# Editing a minibinder against a Deinococcus VapC toxin

The target is a type II toxin-antitoxin system VapC family toxin from Deinococcus.

Target sequence: MSEDGPVVLDASAVLAYLQAGTGWERVETVLVGALMSTVNFSEVLAKVAERGGQPAAVDQQLRPQLELVPFSAGHALAAAVLRPLTRHLGLSLEDRACLTLGLERGANVLTTDKAWTGLDPSYRVEVLR

Starting binder sequence: MKTKEELIEKIEKEFENFFSLFYEGMDNSKGKSAEKREEGLKFFFNMLERMDRRHSKALKELE

Modelled complex:
Amino acid sequence: MSEDGPVVLDASAVLAYLQAGTGWERVETVLVGALMSTVNFSEVLAKVAERGGQPAAVDQQLRPQLELVPFSAGHALAAAVLRPLTRHLGLSLEDRACLTLGLERGANVLTTDKAWTGLDPSYRVEVLR
Amino acid sequence: MKTKEELIEKIEKEFENFFSLFYEGMDNSKGKSAEKREEGLKFFFNMLERMDRRHSKALKELE
């Protein structure tokens, strides 16, 4: 949406959407055209499979709506640089891939993980409630 | 610009594909616990509800 500007989705936000968790309606409003790293997309599908869902059916529904961004060597470098800056919050490589995309695109990053409230405001994180 | 007929055909194909993929997943769920199968059904029902909301909106916008 033009009002919100570009949005990047963390895996937890998409899982909330799929499972009707906290903030899922907010995710629904931004889903079409939302950016997502292929690393985080894989994370979502793996968790769907792990939790008894059908990842191929989820993929068929989500892929046409999202703007999936391949995880590049440049992203790998940027995510590595973020590790010492985010270590105190326990963010995974997948989390740092998401943050990297957000920084690259100047986008708001949506997550359900409250640990992300500890990030510097320059990361433009919205923690879903 | 889409005609109403084109939109209906797209919706029908989307449901056909979704159900096909769901049925494949059910076949692959043999031997899973009832709890795991229930969780899988919740994903399915939630996705159906999202599809309904999206398609209902699209059909309304063509009126």
């Amino acid at each position: 949406m033009s009002e919100d500007g570009p949005v990047v989705l963390d895996a937890s936000a998409v899982l909330a959407y799929l499972q009707a968790g906290t903030g899922w309606e907010r995710v629904e409003t931004v889903l079409v055209g939302a950016l997502m790293s292929t690393v985080n997309f894989s994370e979502v599908l793996a968790k769907v499979a792990e939790r008894g869902g059908q990842p191929a059916a989820v993929d068929q529904q989500l892929r046409p709506q999202l703007e999936l961004v391949p995880f590049s060597a440049g992203h790998a470098l940027a995510a590595a640089v973020l590790r010492p800056l985010t270590r105190h919050l326990g963010l995974s490589l997948e989390d740092r891939a998401c943050l990297t995309l957000g920084l690259e695109r100047g986008a708001n990053v949506l997550t359900t993980d409250k640990a992300w409230t500890g990030l510097d405001p320059s990361y433009r994180v919205e923690v879903l409630r | 610009m889409k005609t109403k007929e084109e939109l209906i055909e797209k919706i029908e194909k989307e449901f056909e594909n979704f159900f096909s993929l769901f049925y494949e997943g059910m076949d692959n769920s043999k031997g899973k616990s009832a709890e795991k199968r229930e969780e899988g059904l919740k994903f399915f029902f939630n996705m159906l509800e999202r599809m309904d909301r999206r398609h209902s909106k699209a059909l309304k916008e063509l009126e």

Every structure and binding outcome here is a computed prediction, not a measurement.

## 1. G25F and R54S

The binder's Gly25 grazes the target's Gln54, while its Arg54, in helix 2, hydrogen-bonds to target Gln61 and leans on Gln65. Where does the G25F/R54S mutant land relative to the starting design?

Far below it in predicted binding, so the start remains the current lead. No reliable pose emerges. Serine may be too short to replace arginine, or phenylalanine too bulky for glycine's place.

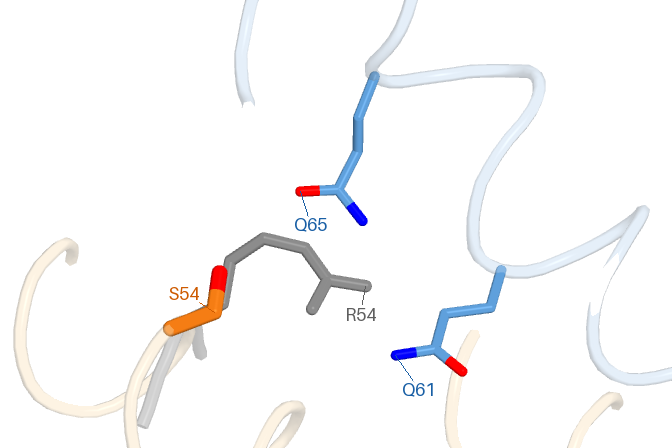
R54S beside target Gln61 and Gln65, with the old side chain gray, the new one orange and target residues blue. Dashes in these pictures mark polar contacts in a single prediction; the text counts only contacts that most of the models share.

## 2. F43Y and N46R

In binder helix 2, Phe43 lies against target Leu18, Gln19, Val48, Arg51 and Gly53, and Asn46 hydrogen-bonds to the backbone of target Leu18. With F43Y and N46R, would the binder hold on more firmly?

No, less firmly, the prediction says, and both edits are dropped. The placement is too uncertain to read contacts from. Tyrosine's hydroxyl may suit this partly greasy patch poorly, or arginine may overshoot asparagine's backbone partner.

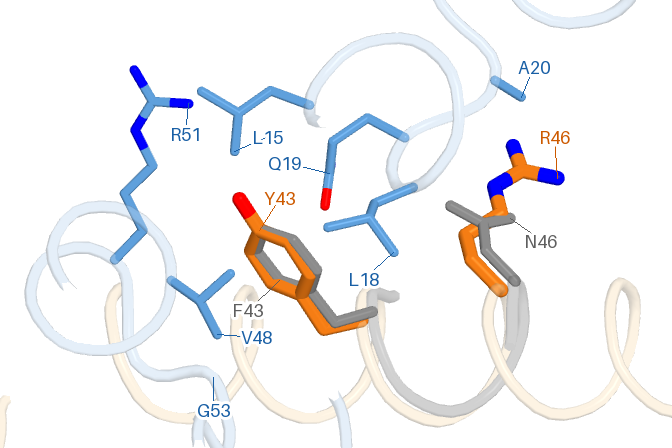
F43Y and N46R with target Leu18, Gln19, Val48 and Arg51.

## 3. F43I and M47L

One helical turn from the binder's Phe43 and its broad patch, Met47 touches target Leu18 and Gln61. How do F43I and M47L affect recognition of the target?

Predicted recognition improves, and this mutant becomes the current lead. Ile43 touches only target Leu18 and Gln19, while Leu47 keeps methionine's partners and adds Val58. Binder Lys32 now meets target Gly52 and Lys42 bonds to the Gln19 backbone, though binder Lys36 and Glu39 each lose a contact. Branched leucine may fill this hydrophobic spot better than flexible methionine, but the edits share the credit.

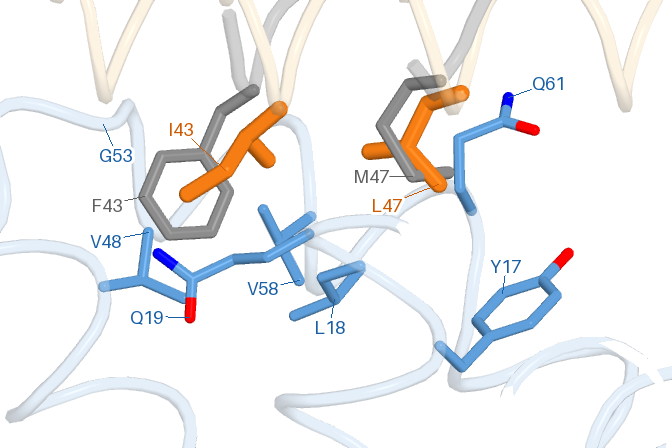
F43I and M47L with target Leu18, Gln19, Val58 and Gln61.

## 4. L21F and R54W

Leu21, in binder helix 1, rests on target Ala56, Ala57 and Gln60; binder Arg54 bonds to target Gln61. Were the binder to carry L21F and R54W, how would it fare?

Likely far worse than the current lead, which stays. Phe21 keeps leucine's partners, but Trp54 finds no lasting contact, and binder Phe22 and Lys32 lose their hold on target Gln54 and Gly52. Losing arginine's long hydrogen-bond donor is a plausible cause.

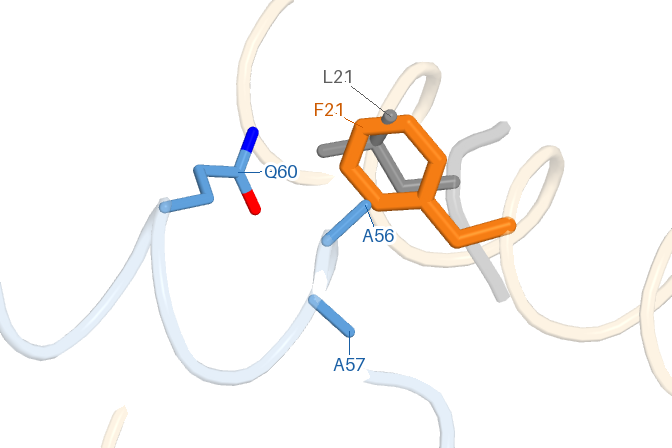
L21F with target Ala56, Ala57 and Gln60.

## 5. G40R and L47A

In binder helix 2, Gly40 makes a backbone-to-backbone hydrogen bond with target Arg51, and Leu47 nestles against target Leu18, Val58 and Gln61. Briefly, what do G40R and L47A do to binding?

They are predicted to impair it severely, and neither is kept. The complex has no dependable pose. Arginine could obstruct the close approach that glycine allows, and alanine could leave a hydrophobic gap.

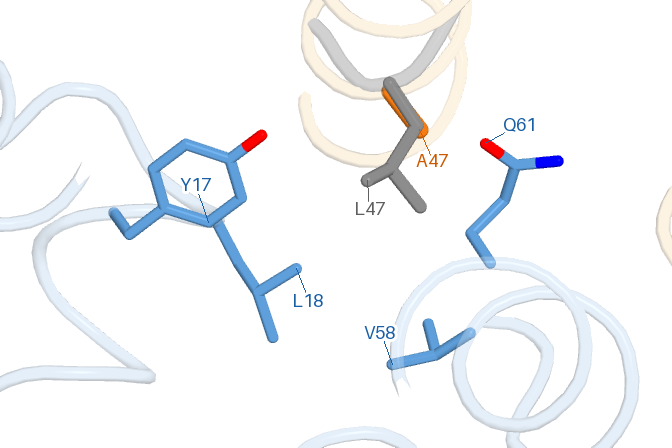
L47A laid onto the earlier design's pose, with target Tyr17, Leu18, Val58 and Gln61.

## 6. E14D and I43M

Glu14, in binder helix 1, hydrogen-bonds to target Gln61 and has a backbone bond with Gln60; binder Ile43 touches target Leu18 and Gln19. Where does the E14D/I43M mutant land?

On par with the current lead in the prediction, so the lead stands. Asp14 bonds to both glutamines, and Met43 additionally reaches target Val48 and Arg51. Elsewhere contacts come and go, including the loss of binder Lys42's bond to target Gln19. Keeping an acid at 14 and a hydrophobic side chain at 43 may be enough.

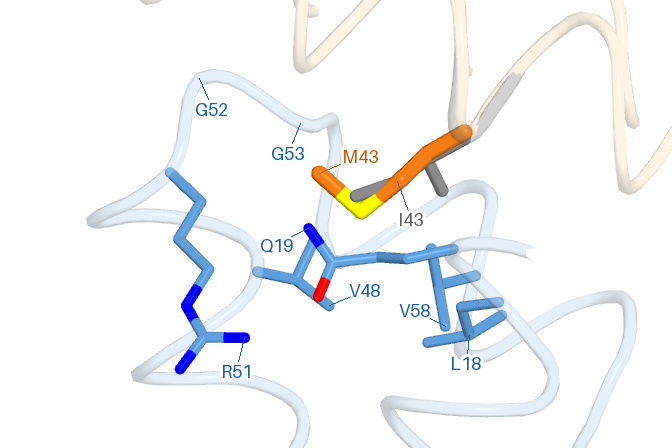
I43M with target Leu18, Gln19, Val48 and Arg51.

## 7. K32A and M51F

Lys32, in a binder loop, touches target Gly52, and Met51, in binder helix 2, only brushes target Gln61. Would K32A and M51F give a firmer grip?

No, the modelled grip is about as firm as before, and the lead is unchanged. Ala32 loses the contact, Phe51 stays marginal, and binder Glu39 gains a hydrogen bond to target Gln19. The lysine's contact seems dispensable.

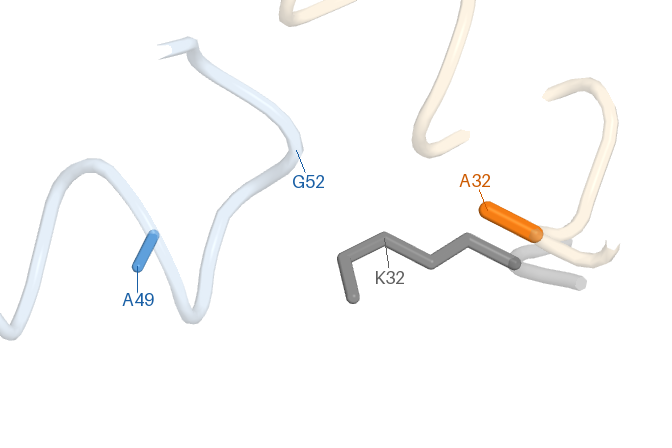
K32A with target Ala49 and Gly52.

## 8. L21M and R54N

Binder Leu21 covers target Ala56, Ala57 and Gln60, and binder Arg54 reaches target Gln61 and Gln65. What happens to recognition with L21M and R54N?

It is predicted to suffer greatly, so the current lead holds. Met21 retains leucine's partners, whereas Asn54, polar but short, makes no consistent contact. Every replacement of Arg54 so far accompanies a large drop, suggesting that its reach matters, although none is tested alone.

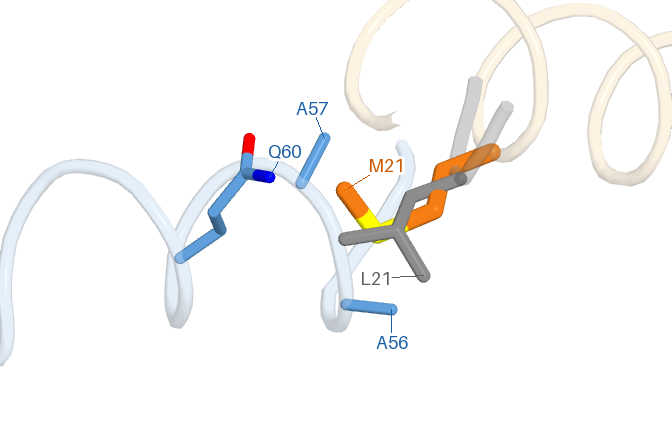
L21M with target Ala56, Ala57 and Gln60.

## 9. F18S and K32F

Phe18, in binder helix 1, lies across target Ala57 and Gln61, and binder Lys32 meets target Gly52. How would a binder carrying F18S and K32F fare?

Likely far worse than the current lead, and it is set aside. Ser18 trades the ring's packing for a hydrogen bond to target Gln60, while Phe32 still touches Gly52. Binder Glu14 and Lys42 lose their bonds to target Gln61 and Gln19. A small polar group probably cannot replace the buried ring, despite some new packing nearby.

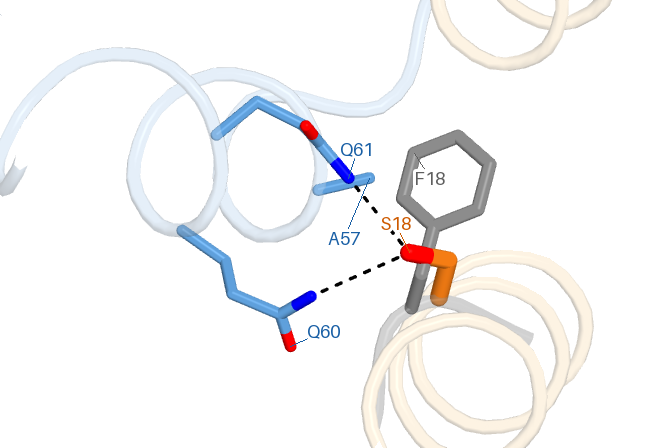
F18S with target Ala57, Gln60 and Gln61.

## 10. N17E and K32W

Asn17, in binder helix 1, just skims target Gln60, and binder Lys32 sits against target Gly52. In short, what do N17E and K32W mean for binding?

They improve predicted binding, making this mutant the current lead. The longer Glu17 settles against target Gln60, and Trp32 lies on Gly52, whose lack of a side chain may welcome a flat ring. Binder Glu39 picks up target Gln19 and Arg51, Lys36 exchanges its bond to target Glu50 for contact with Gly52, and Ile43 leaves target Leu18. Either edit could be responsible.

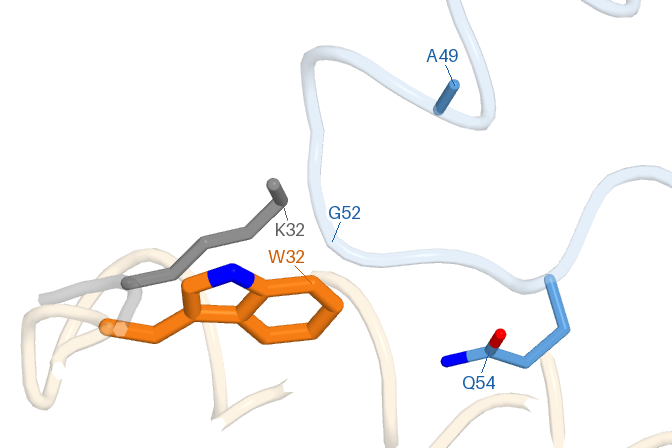
K32W with target Ala49, Gly52 and Gln54.

## 11. E14N and E49A

Binder Glu14 bonds with target Gln60 and Gln61, while Glu49, in binder helix 2, has no regular partner on the target. Where does the E14N/E49A mutant fall?

Below the current lead, by prediction, so it is not kept. Asn14 still bonds to both glutamines, binder Glu17 adds a bond to target Gln60, and Ala49 stays out of contact. These contacts do not explain the drop; the loss of negative charge may contribute.

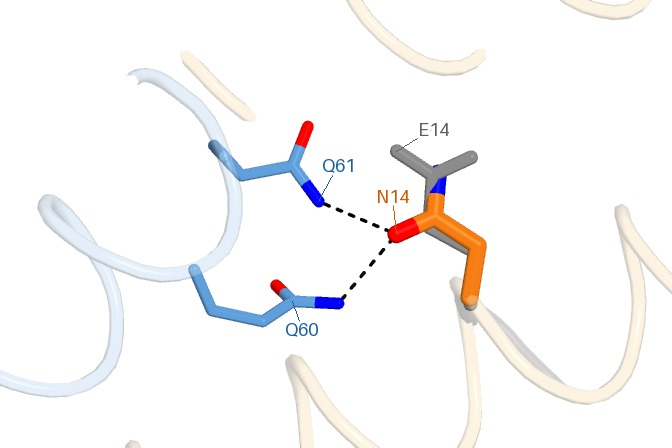
E14N with target Gln60 and Gln61.

## 12. I43L and N46M

Binder Ile43 now touches just target Gln19, and binder Asn46 bonds to the backbone of target Leu18. Would I43L and N46M tighten the hold?

No, the computed hold is far weaker, and the lead stays. Leu43 adds target Arg51 and Gly53, and Met46 touches Gln19 and Ala20, but its side chain cannot supply asparagine's hydrogen bond. Binder Glu14, Phe22 and Lys42 also lose contacts. As in mutant 2, removing Asn46 may be the cost, though position 43 changes both times.

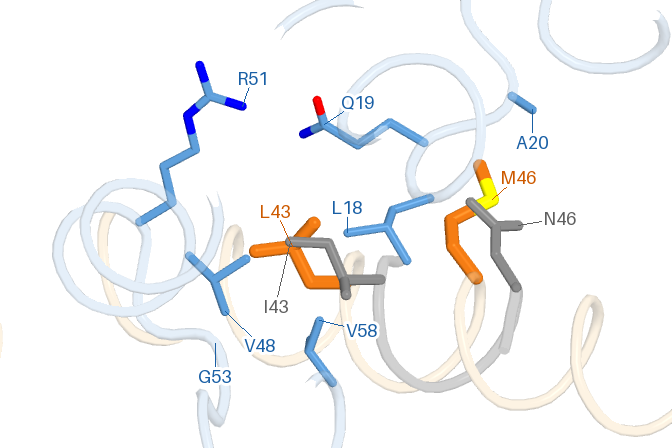
I43L and N46M with target Leu18, Gln19, Ala20, Arg51 and Gly53.

## 13. E17N and E39R

Binder Glu17 rests against target Gln60; Glu39, in binder helix 2, bonds to target Gln19 and touches Arg51. How do E17N and E39R change recognition?

Modelled recognition suffers, and the current lead keeps its glutamates. Asn17 hardly reaches target Gln60. Arg39 still touches target Arg51 but loses the Gln19 bond, and binder Gly40's backbone bond to Arg51 disappears. Two neighbouring arginines may repel, although undoing N17E could also matter.

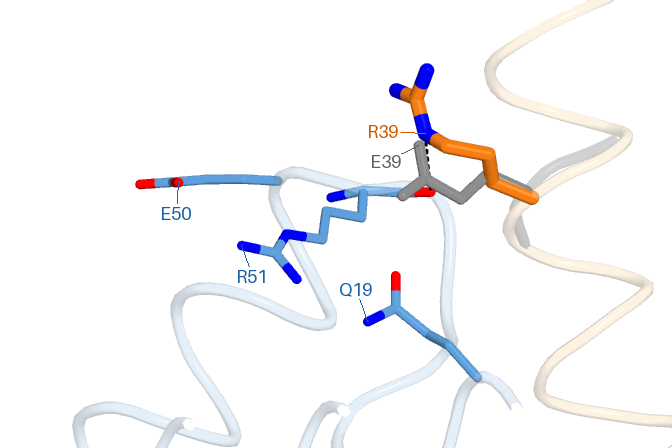
E39R with target Gln19, Glu50 and Arg51.

## 14. K2I and F15K

Neither Lys2, in the binder's opening loop, nor Phe15, in its helix 1, keeps in touch with the target. Were the binder to carry K2I and F15K, how would it do?

Likely better, and this mutant becomes the current lead. Neither new residue contacts the target steadily, so contacts do not account for the gain. An indirect effect on the binder's own fold or surface is possible.

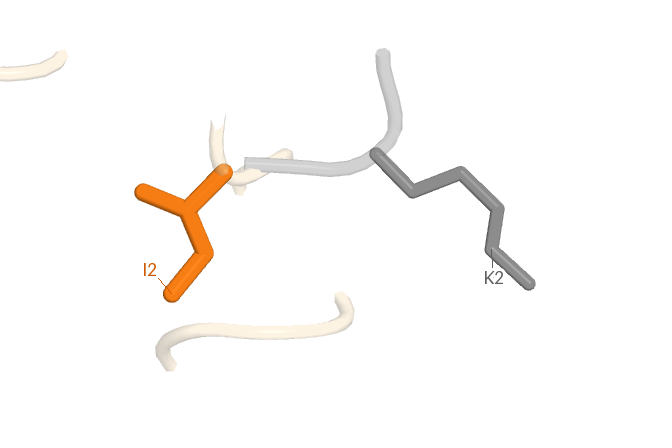
K2I with the old binder laid onto the new pose and no target residue close enough to draw.

## 15. M26L and R50A

Met26, in binder helix 1, grazes target Gln54. Arg50, in binder helix 2, bonds to the backbone of target Tyr17 and lies against Tyr17 and Trp24. Briefly, how do M26L and R50A affect binding?

No effect is predicted to speak of, so the lead remains. Leu26 is as peripheral as methionine, and Ala50 only brushes target Tyr17 and Glu28. Arginine beside aromatic rings is often favourable, yet here it appears expendable.

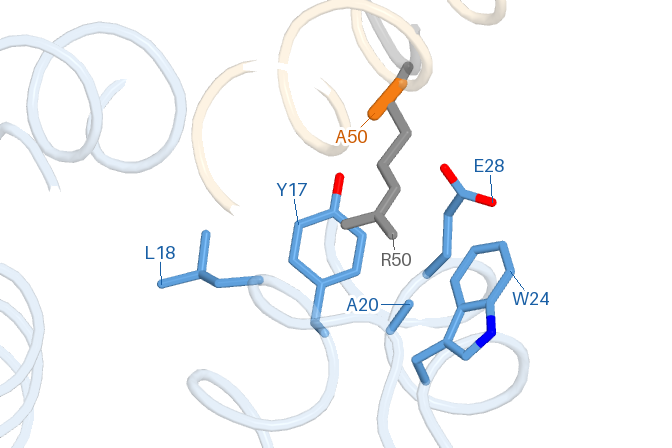
R50A with target Tyr17, Trp24 and Glu28.

## 16. S33P and R50A

Ser33, in a binder loop, makes no lasting target contact, while binder Arg50 engages target Tyr17 and Trp24. Where does the S33P/R50A mutant land?

Below the current lead in the prediction, and it is discarded. Pro33 stays off the target and Ala50 again only brushes it, while binder Lys36 and Ile43 regain target Glu50 and Leu18. Since mutant 15 tolerates R50A, proline is the likelier cause, perhaps by constraining the loop beside binder Trp32.

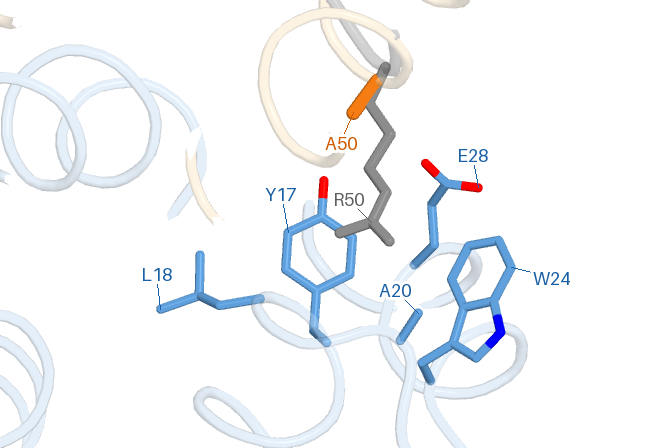
R50A with target Tyr17, Leu18, Trp24 and Glu28.

## 17. M26L and L41E

Binder Met26 skims target Gln54, and Leu41, in binder helix 2, has no steady target partner. Would M26L and L41E make the binder hold more firmly?

No, it is expected to hold about as before, and neither edit is adopted. Leu26 still skims target Gln54 and Glu41 stays clear, which fits two positions outside the main interface.

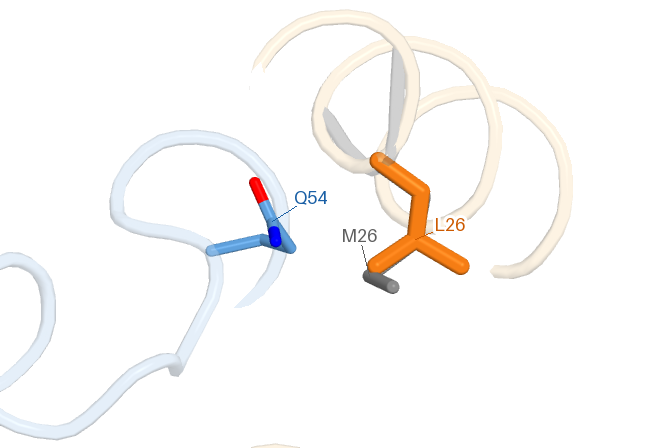
M26L with target Gln54.

## 18. F18W and L47I

Binder Phe18 covers target Ala57 and Gln61, and binder Leu47 meets target Leu18, Val58 and Gln61. What do F18W and L47I do to recognition?

Predicted recognition suffers badly, leaving the lead in place. Trp18 adds target Gln60, which binder Glu17 loses, and Ile47 keeps leucine's partners. The contacts alone say little about so large a drop. A wider ring, or branching nearer the backbone, may disturb a snug fit.

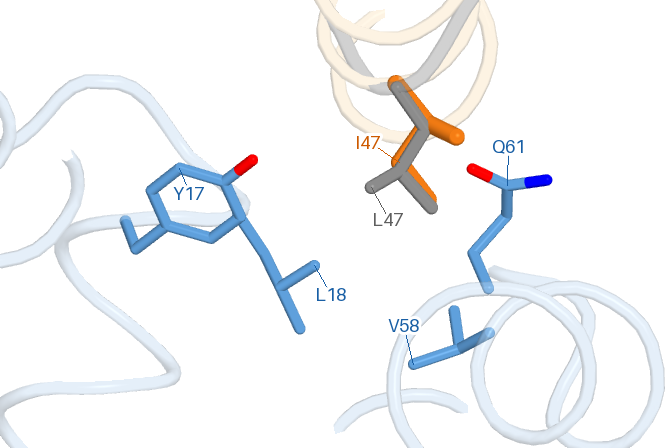
L47I with target Tyr17, Leu18, Val58 and Gln61.

## 19. M26L and E49A

Binder Met26 lightly touches target Gln54, and binder Glu49 makes no regular target contact. How would the binder fare with M26L and E49A?

Likely on par with the current lead, which is retained. Leu26 and Ala49 contact as little as their predecessors. Tolerance of E49A here points to E14N as the likelier cause of mutant 11's drop.

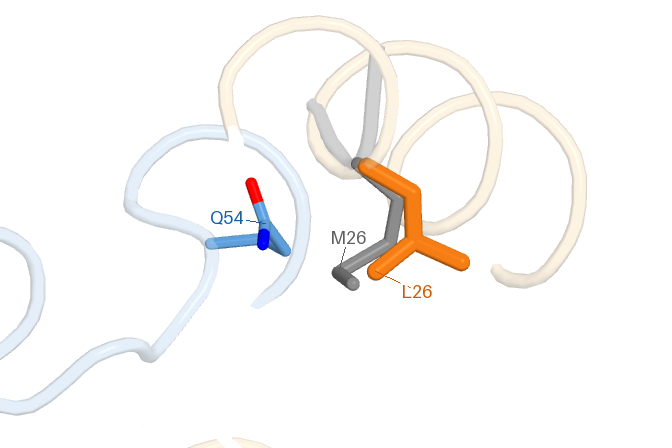
M26L with target Gln54.

## The final design

Mutant 14 is the best overall, carrying K2I, F15K, N17E, K32W, F43I and M47L. Its predicted binding is far better than the start's, and its interface is modelled with confidence.

Final binder sequence: MITKEELIEKIEKEKEEFFSLFYEGMDNSKGWSAEKREEGLKIFFNLLERMDRRHSKALKELE

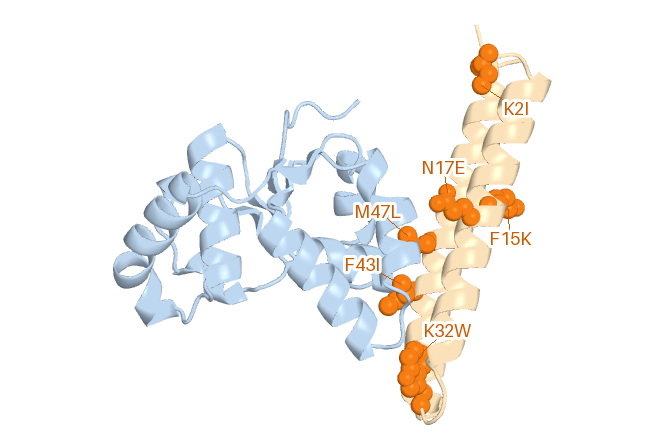
The final complex, with the target pale blue, the binder pale orange and side chains that differ from the start as orange spheres.

## What this target wants

Because edits come in pairs, single-position preferences are inferences. The predictions favor a closely fitted hydrophobic centre: binder Phe18 and Leu21 over target Ala57, and Leu47 against target Leu18 and Val58. Binder position 43 suits isoleucine or methionine.

Around that centre they favor specific polar partners: an acid at binder 14 and the long Arg54 for target Gln61, Asn46 for the target Leu18 backbone, and Gly40 for the target Arg51 backbone. Binder Glu17 at target Gln60, Glu39 at Arg51 and Trp32 at Gly52 form the preferred rim. Binder Ile2 and Lys15 accompany a gain that contacts leave unexplained, while positions 26, 41, 49 and 51, and in one setting 50, tolerate the changes tried.

The predictions argue against replacing binder Arg54 or Asn46, resizing Phe18, shrinking or reshaping Leu47, and placing arginine at 39 or 40 or proline at 33. Extra contacts alone are a poor guide to predicted binding.